Mutating a minibinder against a gamma-glutamylcyclotransferase family protein

The starting design is a helical minibinder of 90 residues: SRRRRAARVARELRRAAREVLNRGGGDVSPQLRRYARRLYALADELLRDPDGDLMELAVAYVAFQRAYPEYHGEPLVFDDDELFREFREQ

Its target is a gamma-glutamylcyclotransferase family protein from a Syntrophomonadaceae bacterium: MGELVFVYGTLMREQGNHRRFFQGNPEVEFVDEGVVEGLGLYKVAAGYPGAVREKGAFTRGEVFRVSRRVLRSLDLLEDEGDLYIRRKTQVRLQSGAMVEAWVYLWNRKPDPKTRVSEHEQPWCSSSPTGKRIL

Folding the sequences together gives this model.
């Protein structure tokens, strides 16, 4: 049995924390690409993004099925309860299905100048040396 | 062996966390102190059970690393690939 998680940053395929924690992990299964409506995406730090509730925006990302053990590790990785707050939300999958998944929402007020426009999504690390992004 | 490498990494991470925890209260953010406590505890657990799962230690390390440079610059040096290779080879 697993939990669905929508990720939109470093845990997406081809990104640094995917390679570290998801790739090759039997407790993690890729489900589909997806979109969450009502989330605006921001470059909240060098090397990782954060999404906040924002009317009229959307955030593109990926849905994974993870064990509860992996979910606990993700809470630690994201400093859940301080930097991010984990919430259930509706995700529209690329297949067309709607699923409910956990999403880590940025728990600070983002700088508007760091907004990632919808047409530039999904987020991607801009660092050519990507392996240094933590 | 895997056990020796995991123990070496755990001791190094525990030492780095202890350095933060030994600083005065005003010099360390509450976030960094919390990360250091968690990293210390998980490293300590691995030293008691080296065949345990490394994932929580590895993610605690990543969170600690993200916060540590603001206090100390480059905090410590070991091969990150070695730690993450150990995790994936479980």
């Amino acid at each position: 049995m697993g939990e669905l998680v929508f990720v939109y940053g470093t845990l997406m395929r081809e990104q640094g924390n995917h390679r570290r924690f998801f790739q090759g992990n039997p407790e993690v299964e890729f489900v589909d690409e997806g979109v969450v409506e009502g989330l605006g995406l921001y470059k909240v730090a060098a090397g990782y993004p954060g999404a906040v509730r924002e009317k009229g925006a959307f955030t593109r990302g990926e849905v994974f099925r993870v064990s509860r053990r992996v979910l606990r590790s993700l809470d630690l990785l994201e400093d859940e309860g301080d930097l991010y707050i984990r919430r259930k939300t509706q995700v529209r999958l690329q297949s067309g299905a709607m699923v409910e998944a956990w999403v880590y929402l940025w728990n600070r007020k983002p700088d508007p100048k760091t907004r990632v426009s919808e047409h530039e999504q999904p987020w991607c690390s801009s660092s050519p040396t990507g392996k240094r992004i933590l | 062996s895997r056990r020796r490498r995991a123990a070496r990494v755990a001791r190094e991470l525990r030492r780095a966390a202890r350095e933060v925890l030994n600083r005065g209260g005003g010099d360390v953010s509450p976030q960094l102190r919390r990360y250091a406590r968690r990293l210390y505890a998980l490293a300590d657990e691995l030293l008691r059970d080296p065949d345990g799962d490394l994932m929580e230690l590895a993610v605690a390390y990543v969170a600690f690393q993200r916060a540590y440079p603001e206090y100390h610059g480059e905090p410590l040096v070991f091969d990150d690939d070695e730690l993450f290779r150990e995790f994936r080879e479980q």

The binder's third helix lays M55, V59 and V62 on a largely nonpolar target patch formed by F21, V70, S73, L76 and L77, while Q65 and R66 reach the target's L134. From the second helix, R34, Y35 and R38 meet the target's L76, D79 and D82. Binder loop residue D53 pairs with the target's R69, and F84 and F87 of the fourth helix rest against the target's F21.

All structures and effects here are computed predictions that no experiment has confirmed. Mutations are always in the binder, and each mutant is compared with the parent sequence, the best design so far.

1. What does V59->L do in the third helix? It is predicted to diminish binding. Valine sits among the target's F21, S73, L76 and L77, and with leucine the model cannot place the binder reliably. Leucine suits such greasy neighbours chemically, so its extra length is the likely problem. The starting design remains the parent sequence.

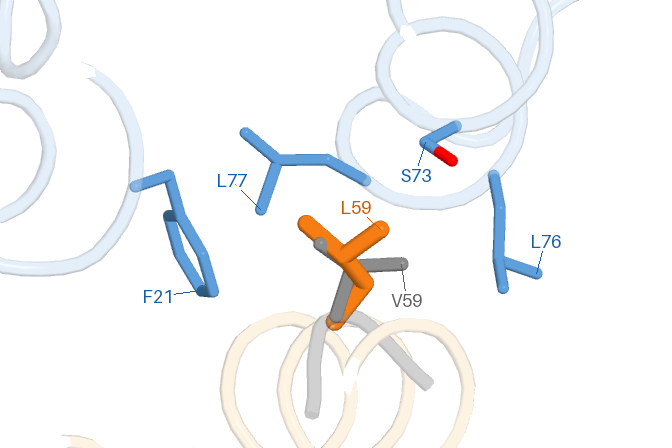
V59->L is shown with the target's F21, S73, L76 and L77, the old side chain in gray, the new in orange and target residues in blue. Here and below, any dashes link polar atoms that lie close in one sampled model; a bond that most other predictions lack is treated as absent in the text.

2. How does E56->A fare in the same helix? Computed binding is essentially unchanged. Glutamate and alanine both merely graze the target's S73 and L76, so the acid appears to add little in this setting. The mutation is not kept.

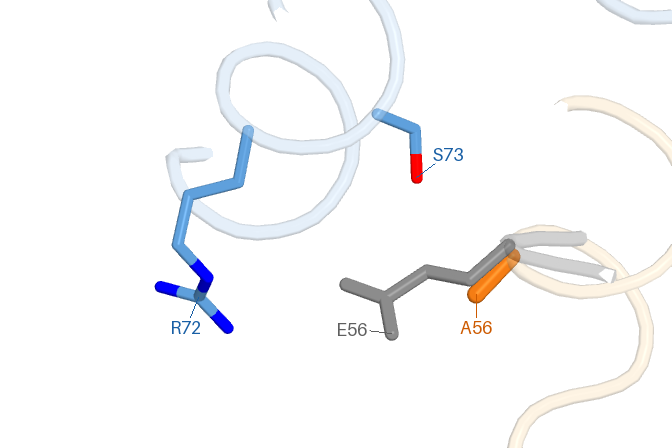
E56->A is shown with the target's R72 and S73.

3. What about E56->I? The modelled interaction gets much weaker, and no dependable complex emerges. Since alanine is tolerated, losing the charge is an unlikely cause. Isoleucine branches close to the backbone and may crowd the target's S73 and L76 or strain the binder's helix.

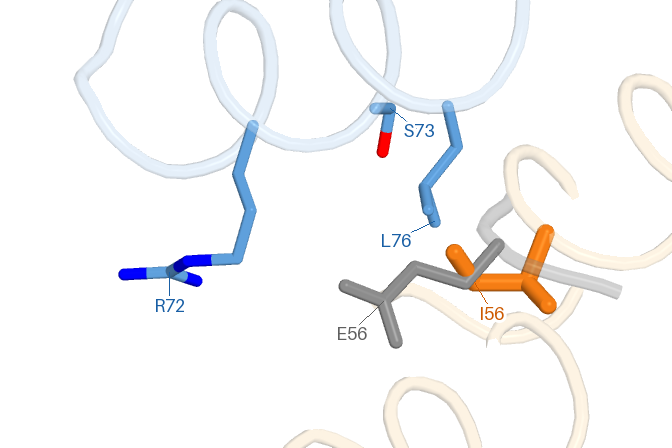
E56->I is shown with the target's R72, S73 and L76.

4. What follows from combining R38->E, A63->Q, R66->E and F84->W? The modelled interface deteriorates sharply, leaving the binder's placement uncertain. In the parent sequence, R38 lies against the target's L76, A63 skims L76 and L77, and F84 rests on R20 and F21. Binder R66 touches the target's Y48 and L134 and hydrogen bonds to the backbone of L77. Reversing two charges near acidic target residues could be costly, as could the added bulk, but these effects cannot be separated.

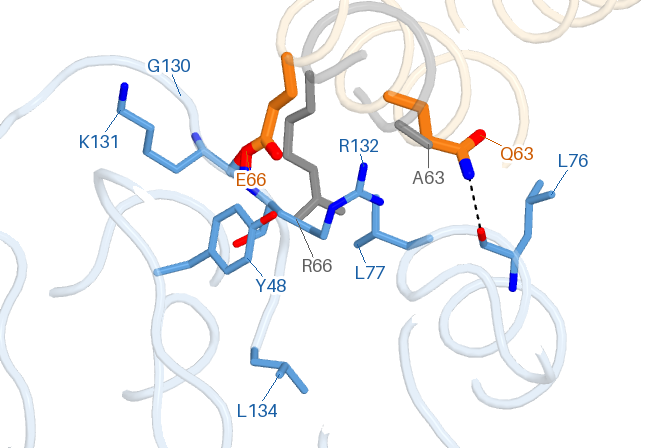
R66->E and A63->Q are shown with target residues including Y48, L76, L77 and L134.

5. How does the binder respond to Y35->W with F84->E? It is far less likely to bind, by the model, which finds no convincing arrangement. Tryptophan lacks the hydroxyl with which Y35 can hydrogen bond to the target's D79. Glutamate replaces the ring lying on the target's R20 and F21 with a charge, a poor partner for F21. Either change could be responsible.

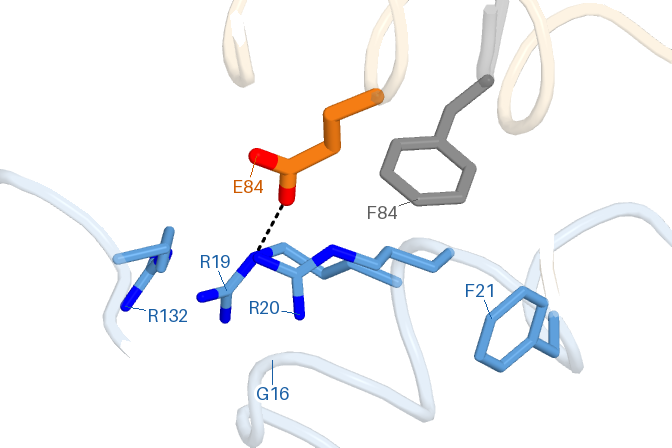
F84->E is shown with target residues including R19, R20 and F21.

6. What happens with R38->Y and D53->P? Computed binding goes down steeply, with no trustworthy docking. Proline cannot keep the salt bridge from D53 to the target's R69, and it restricts the loop's backbone. Tyrosine puts a rigid, neutral ring where a flexible arginine lies on the target's L76. The blame cannot be divided between them.

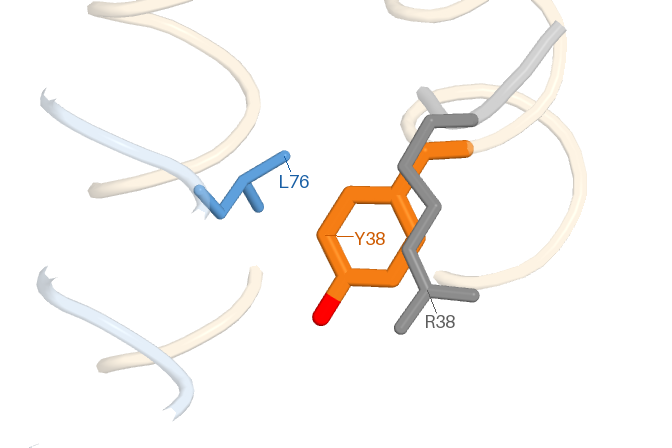
R38->Y is shown with the target's L76.

7. What is the effect of D53->E together with M55->Y? The pair is predicted to diminish binding greatly, and the complex becomes ill defined. Glutamate keeps the charge facing the target's R69 but changes its reach. Methionine can bend to fit the target's V70 and S73, whereas a tyrosine ring may be too wide and stiff. Neither is tested alone.

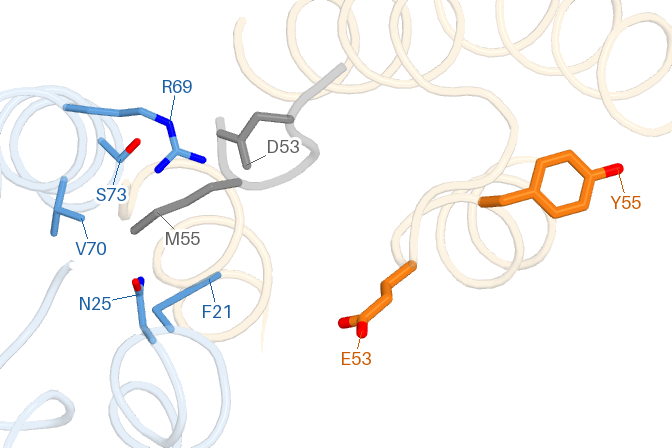
D53->E and M55->Y, laid onto the earlier design's pose, are shown with target residues including F21, R69, V70 and S73.

8. Do Q31->K and R88->E, at the margins of the site, matter? The modelled interaction gets weaker, and the binder's position is no longer clear. Q31 only brushes the target's D79, D82, L83 and R108, and R88 does the same at R19, R20 and Q23. Both new charges look complementary to some of these neighbours, so the contacts do not explain the loss.

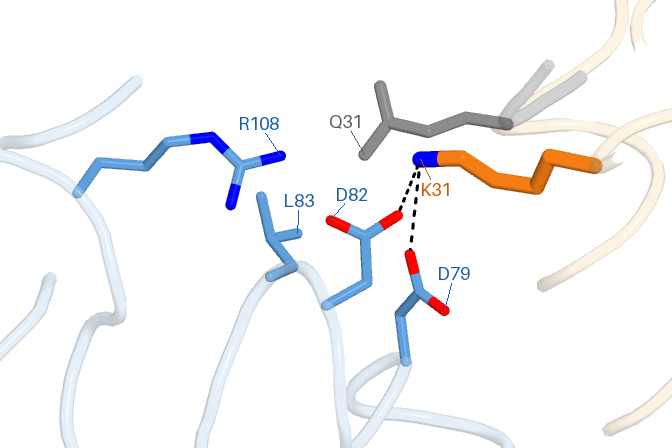
Q31->K is shown with the target's D79, D82, L83 and R108.

9. Where do D53->S and R88->M lead? Computed binding goes down, again without a reliable complex. Serine gives up the salt bridge to the target's R69, while methionine replaces an arginine that hardly meets the target. The missing bridge is a plausible cause, although R88 may also help the binder's own fold.

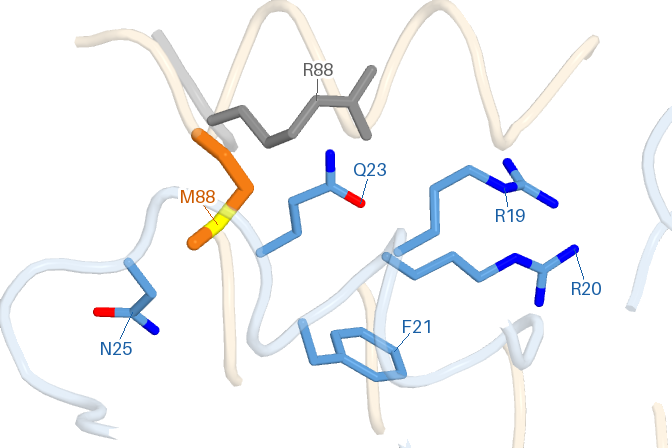
R88->M is shown with target residues including R19, R20 and Q23.

10. What comes of pairing Q31->Y with E56->I? The modelled interface deteriorates badly, and no placement is credible. Isoleucine at 56, beside the target's S73 and L76, causes a large loss by itself in mutant 3. This result therefore says little about tyrosine near the target's D79 and D82, except that it provides no rescue.

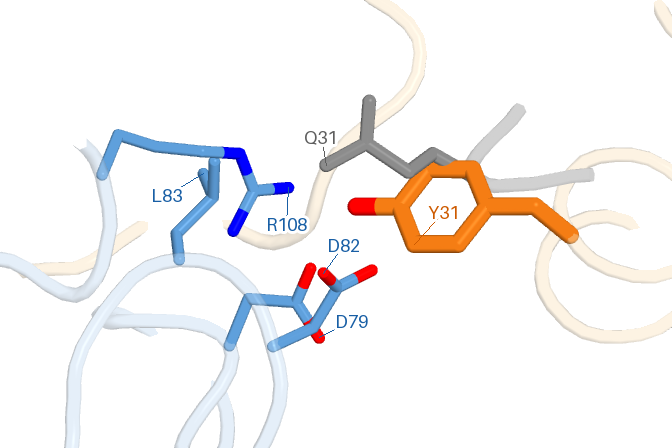
Q31->Y, laid onto the earlier design's pose, is shown with the target's D79, D82, L83 and R108.

11. How does R66->I fare alone? The mutant is much less likely to bind, by the model, and has no settled position. Arginine's long chain lies against the target's Y48 and L134, and the residue hydrogen bonds to the L77 backbone. Short, branched isoleucine has neither that reach nor a polar tip, which probably accounts for the loss.

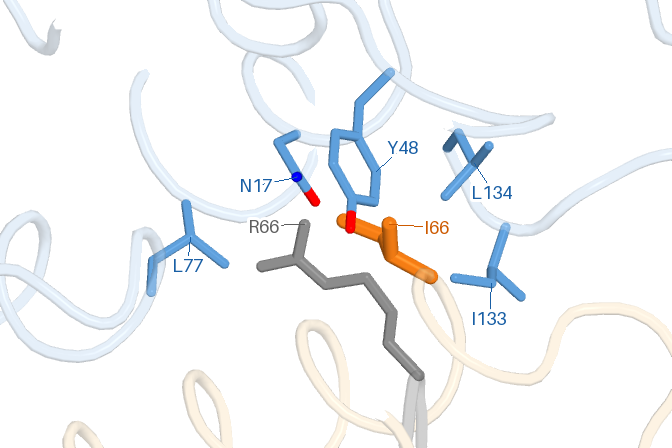
R66->I is shown with target residues including Y48, L77 and L134.

12. What does V59->A do? It is predicted to boost binding greatly. Alanine still touches the target's F21, S73 and L77, though no longer L76. Elsewhere, binder R38 gains a salt bridge to the target's D79, and binder E56 now pairs with R72 and lies against L76. With leucine worse than valine and alanine better, this spot seems to favor a small side chain that lets the helix settle against the target. This mutant becomes the parent sequence.

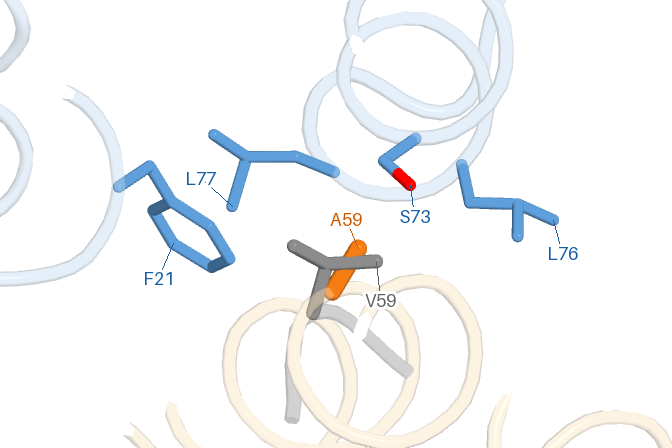
V59->A is shown with the target's F21, S73, L76 and L77.

13. What happens when M55->R joins L76->N, a change in a binder loop? Computed binding goes down sharply, and the docking becomes unreliable. M55 now lies on the target's R69, V70 and S73, so arginine would bring a positive charge next to R69. The binder's own L76 has no consistent target contact, but it may support the fold and cannot be excused. Neither mutation is kept.

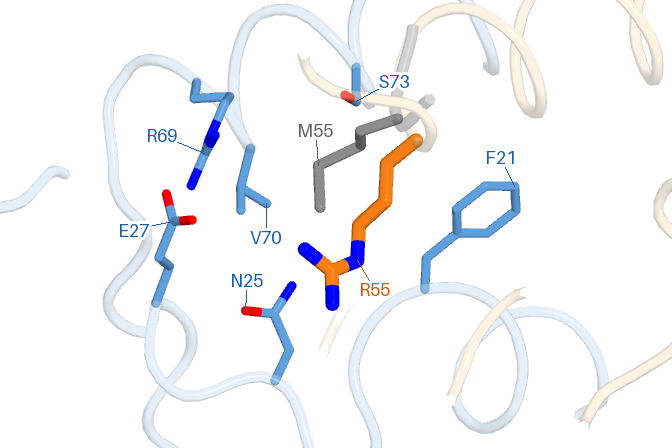
M55->R is shown with target residues including R69, V70 and S73.

14. How do E56->A and F87->L act together? The modelled interface improves. In this parent sequence F87 only skirts the target, whereas leucine rests on the target's F21, which binder M55 now also reaches. Alanine gives up the contacts of E56 with the target's R72 and L76, while M55 loses the target's R69 and A63 loses L77. Better coverage of F21 may outweigh these losses. E56->A was neutral earlier, but in a different background, so the credit stays with the pair. Both are carried forward.

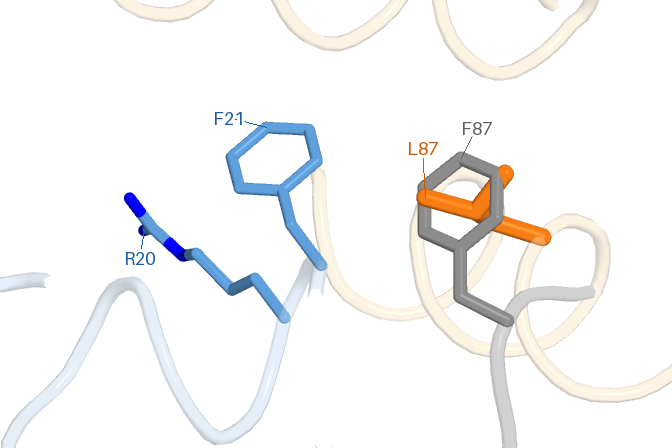
F87->L is shown with the target's R20 and F21, the old binder laid onto the new pose.

15. What results from Q31->N, R34->K, R66->L and L87->Y? The modelled interaction gets weaker. K34 keeps the salt bridges to the target's D79 and D82 but no longer lies against D82. N31 remains peripheral, and Y87 still touches the target's F21. L66 meets the target's I133 and L134, giving up Y48 and the hydrogen bond to the L77 backbone. That echoes mutant 11 and suggests a need for arginine at 66, though the mutation is not isolated here. The parent sequence stays.

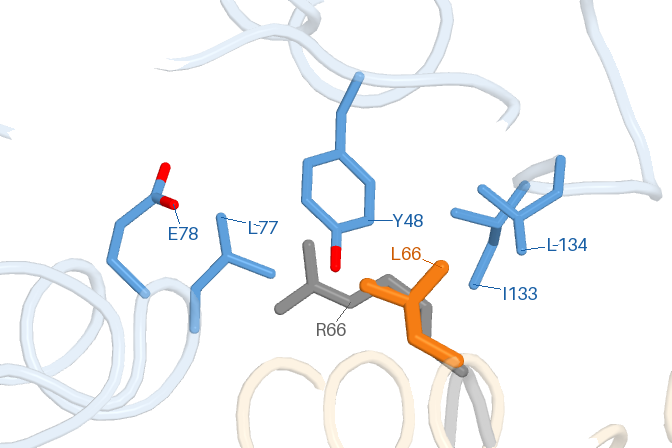
R66->L is shown with target residues including Y48, L77, I133 and L134.

16. What about Q31->R with Y35->L in the second helix? This mutant is more likely to bind, by the model. Where glutamine made only glancing contact, arginine forms a salt bridge to the target's D79 and lies against D82, despite the nearby positive charge of R108. L35 touches D79 without tyrosine's hydrogen bond. Binder R38, M55 and A63 regain the target's L76, R69 and L77, respectively, while R34 stops resting on D82. The new bridge may help, but lysine at 31 was part of a losing pair, so charge alone is no guarantee. Both mutations are kept.

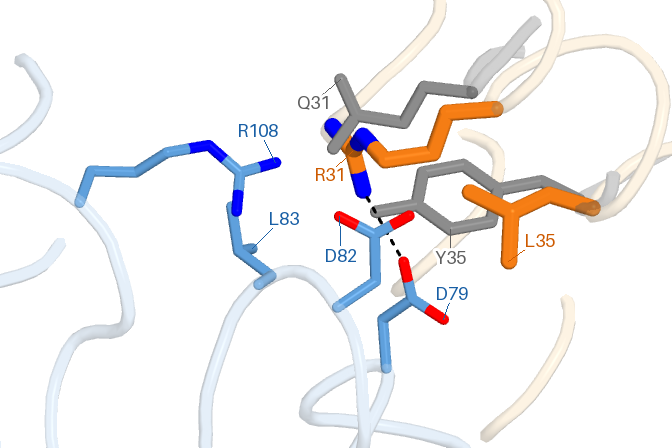
Q31->R and Y35->L are shown with the target's D79, D82, L83 and R108.

17. What do R11->A and A16->V in the first helix do alongside L32->F and A41->R in the second? Computed binding goes up. None of these positions holds a steady target contact before or after. Binder L35 even loses the target's D79, and R66 loses its contact and backbone hydrogen bond with the target's L134. The contacts do not explain the gain, which might arise within the binder's fold. All four are kept.

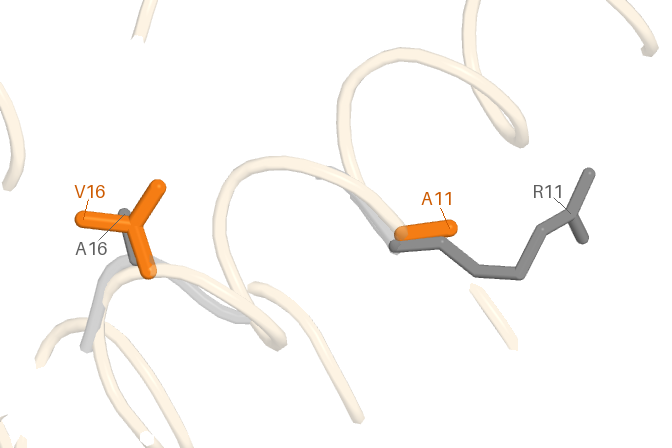
R11->A and A16->V are shown, with no target residue near enough to be drawn.

The best design is mutant 17, which carries R11->A, A16->V, Q31->R, L32->F, Y35->L, A41->R, E56->A, V59->A and F87->L. Its modelled interface is confidently placed and far better than that of the start.

Its sequence is: SRRRRAARVAAELRRVAREVLNRGGGDVSPRFRRLARRLYRLADELLRDPDGDLMALAAAYVAFQRAYPEYHGEPLVFDDDELFRELREQ

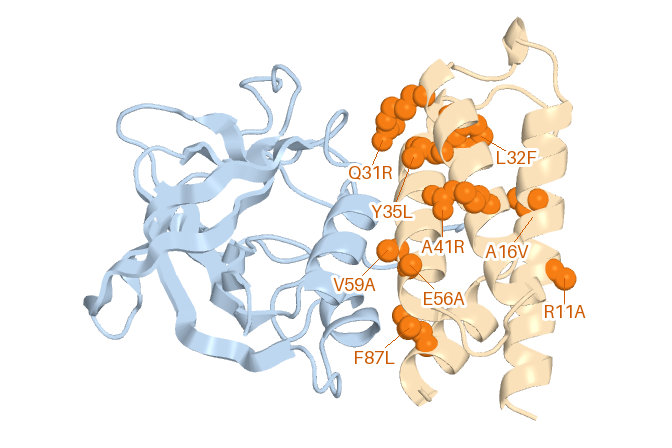
The final complex is shown with the target in pale blue, the binder in pale orange and side chains that differ from the start as orange spheres.

What, then, does this target want? The predictions favor a close, nonpolar fit over its F21, S73 and L77. The clearest preference is for alanine at binder position 59, surrounded by A58, V62, A63 and a flexible M55. Binder F84 and L87 add hydrophobic cover on the target's F21, while Y61, Y68 and F78 meet the target's L134.

Around this core, the predictions favor complementary charges. Arginines at binder positions 31, 34 and 38 face the target's acidic D79 and D82, and binder D53 pairs with the target's R69. Position 66 does best with arginine, which in the final model lies on the target's Y48, hydrogen bonds to T10 and forms a salt bridge with E78.

By the model, the changes to avoid are extra bulk at 59 and isoleucine at 56 or 66. Replacing D53, putting a ring or positive charge at 55, or placing an acid at 38, 66 or 84 also looks unfavorable, although that evidence comes only from combined mutations.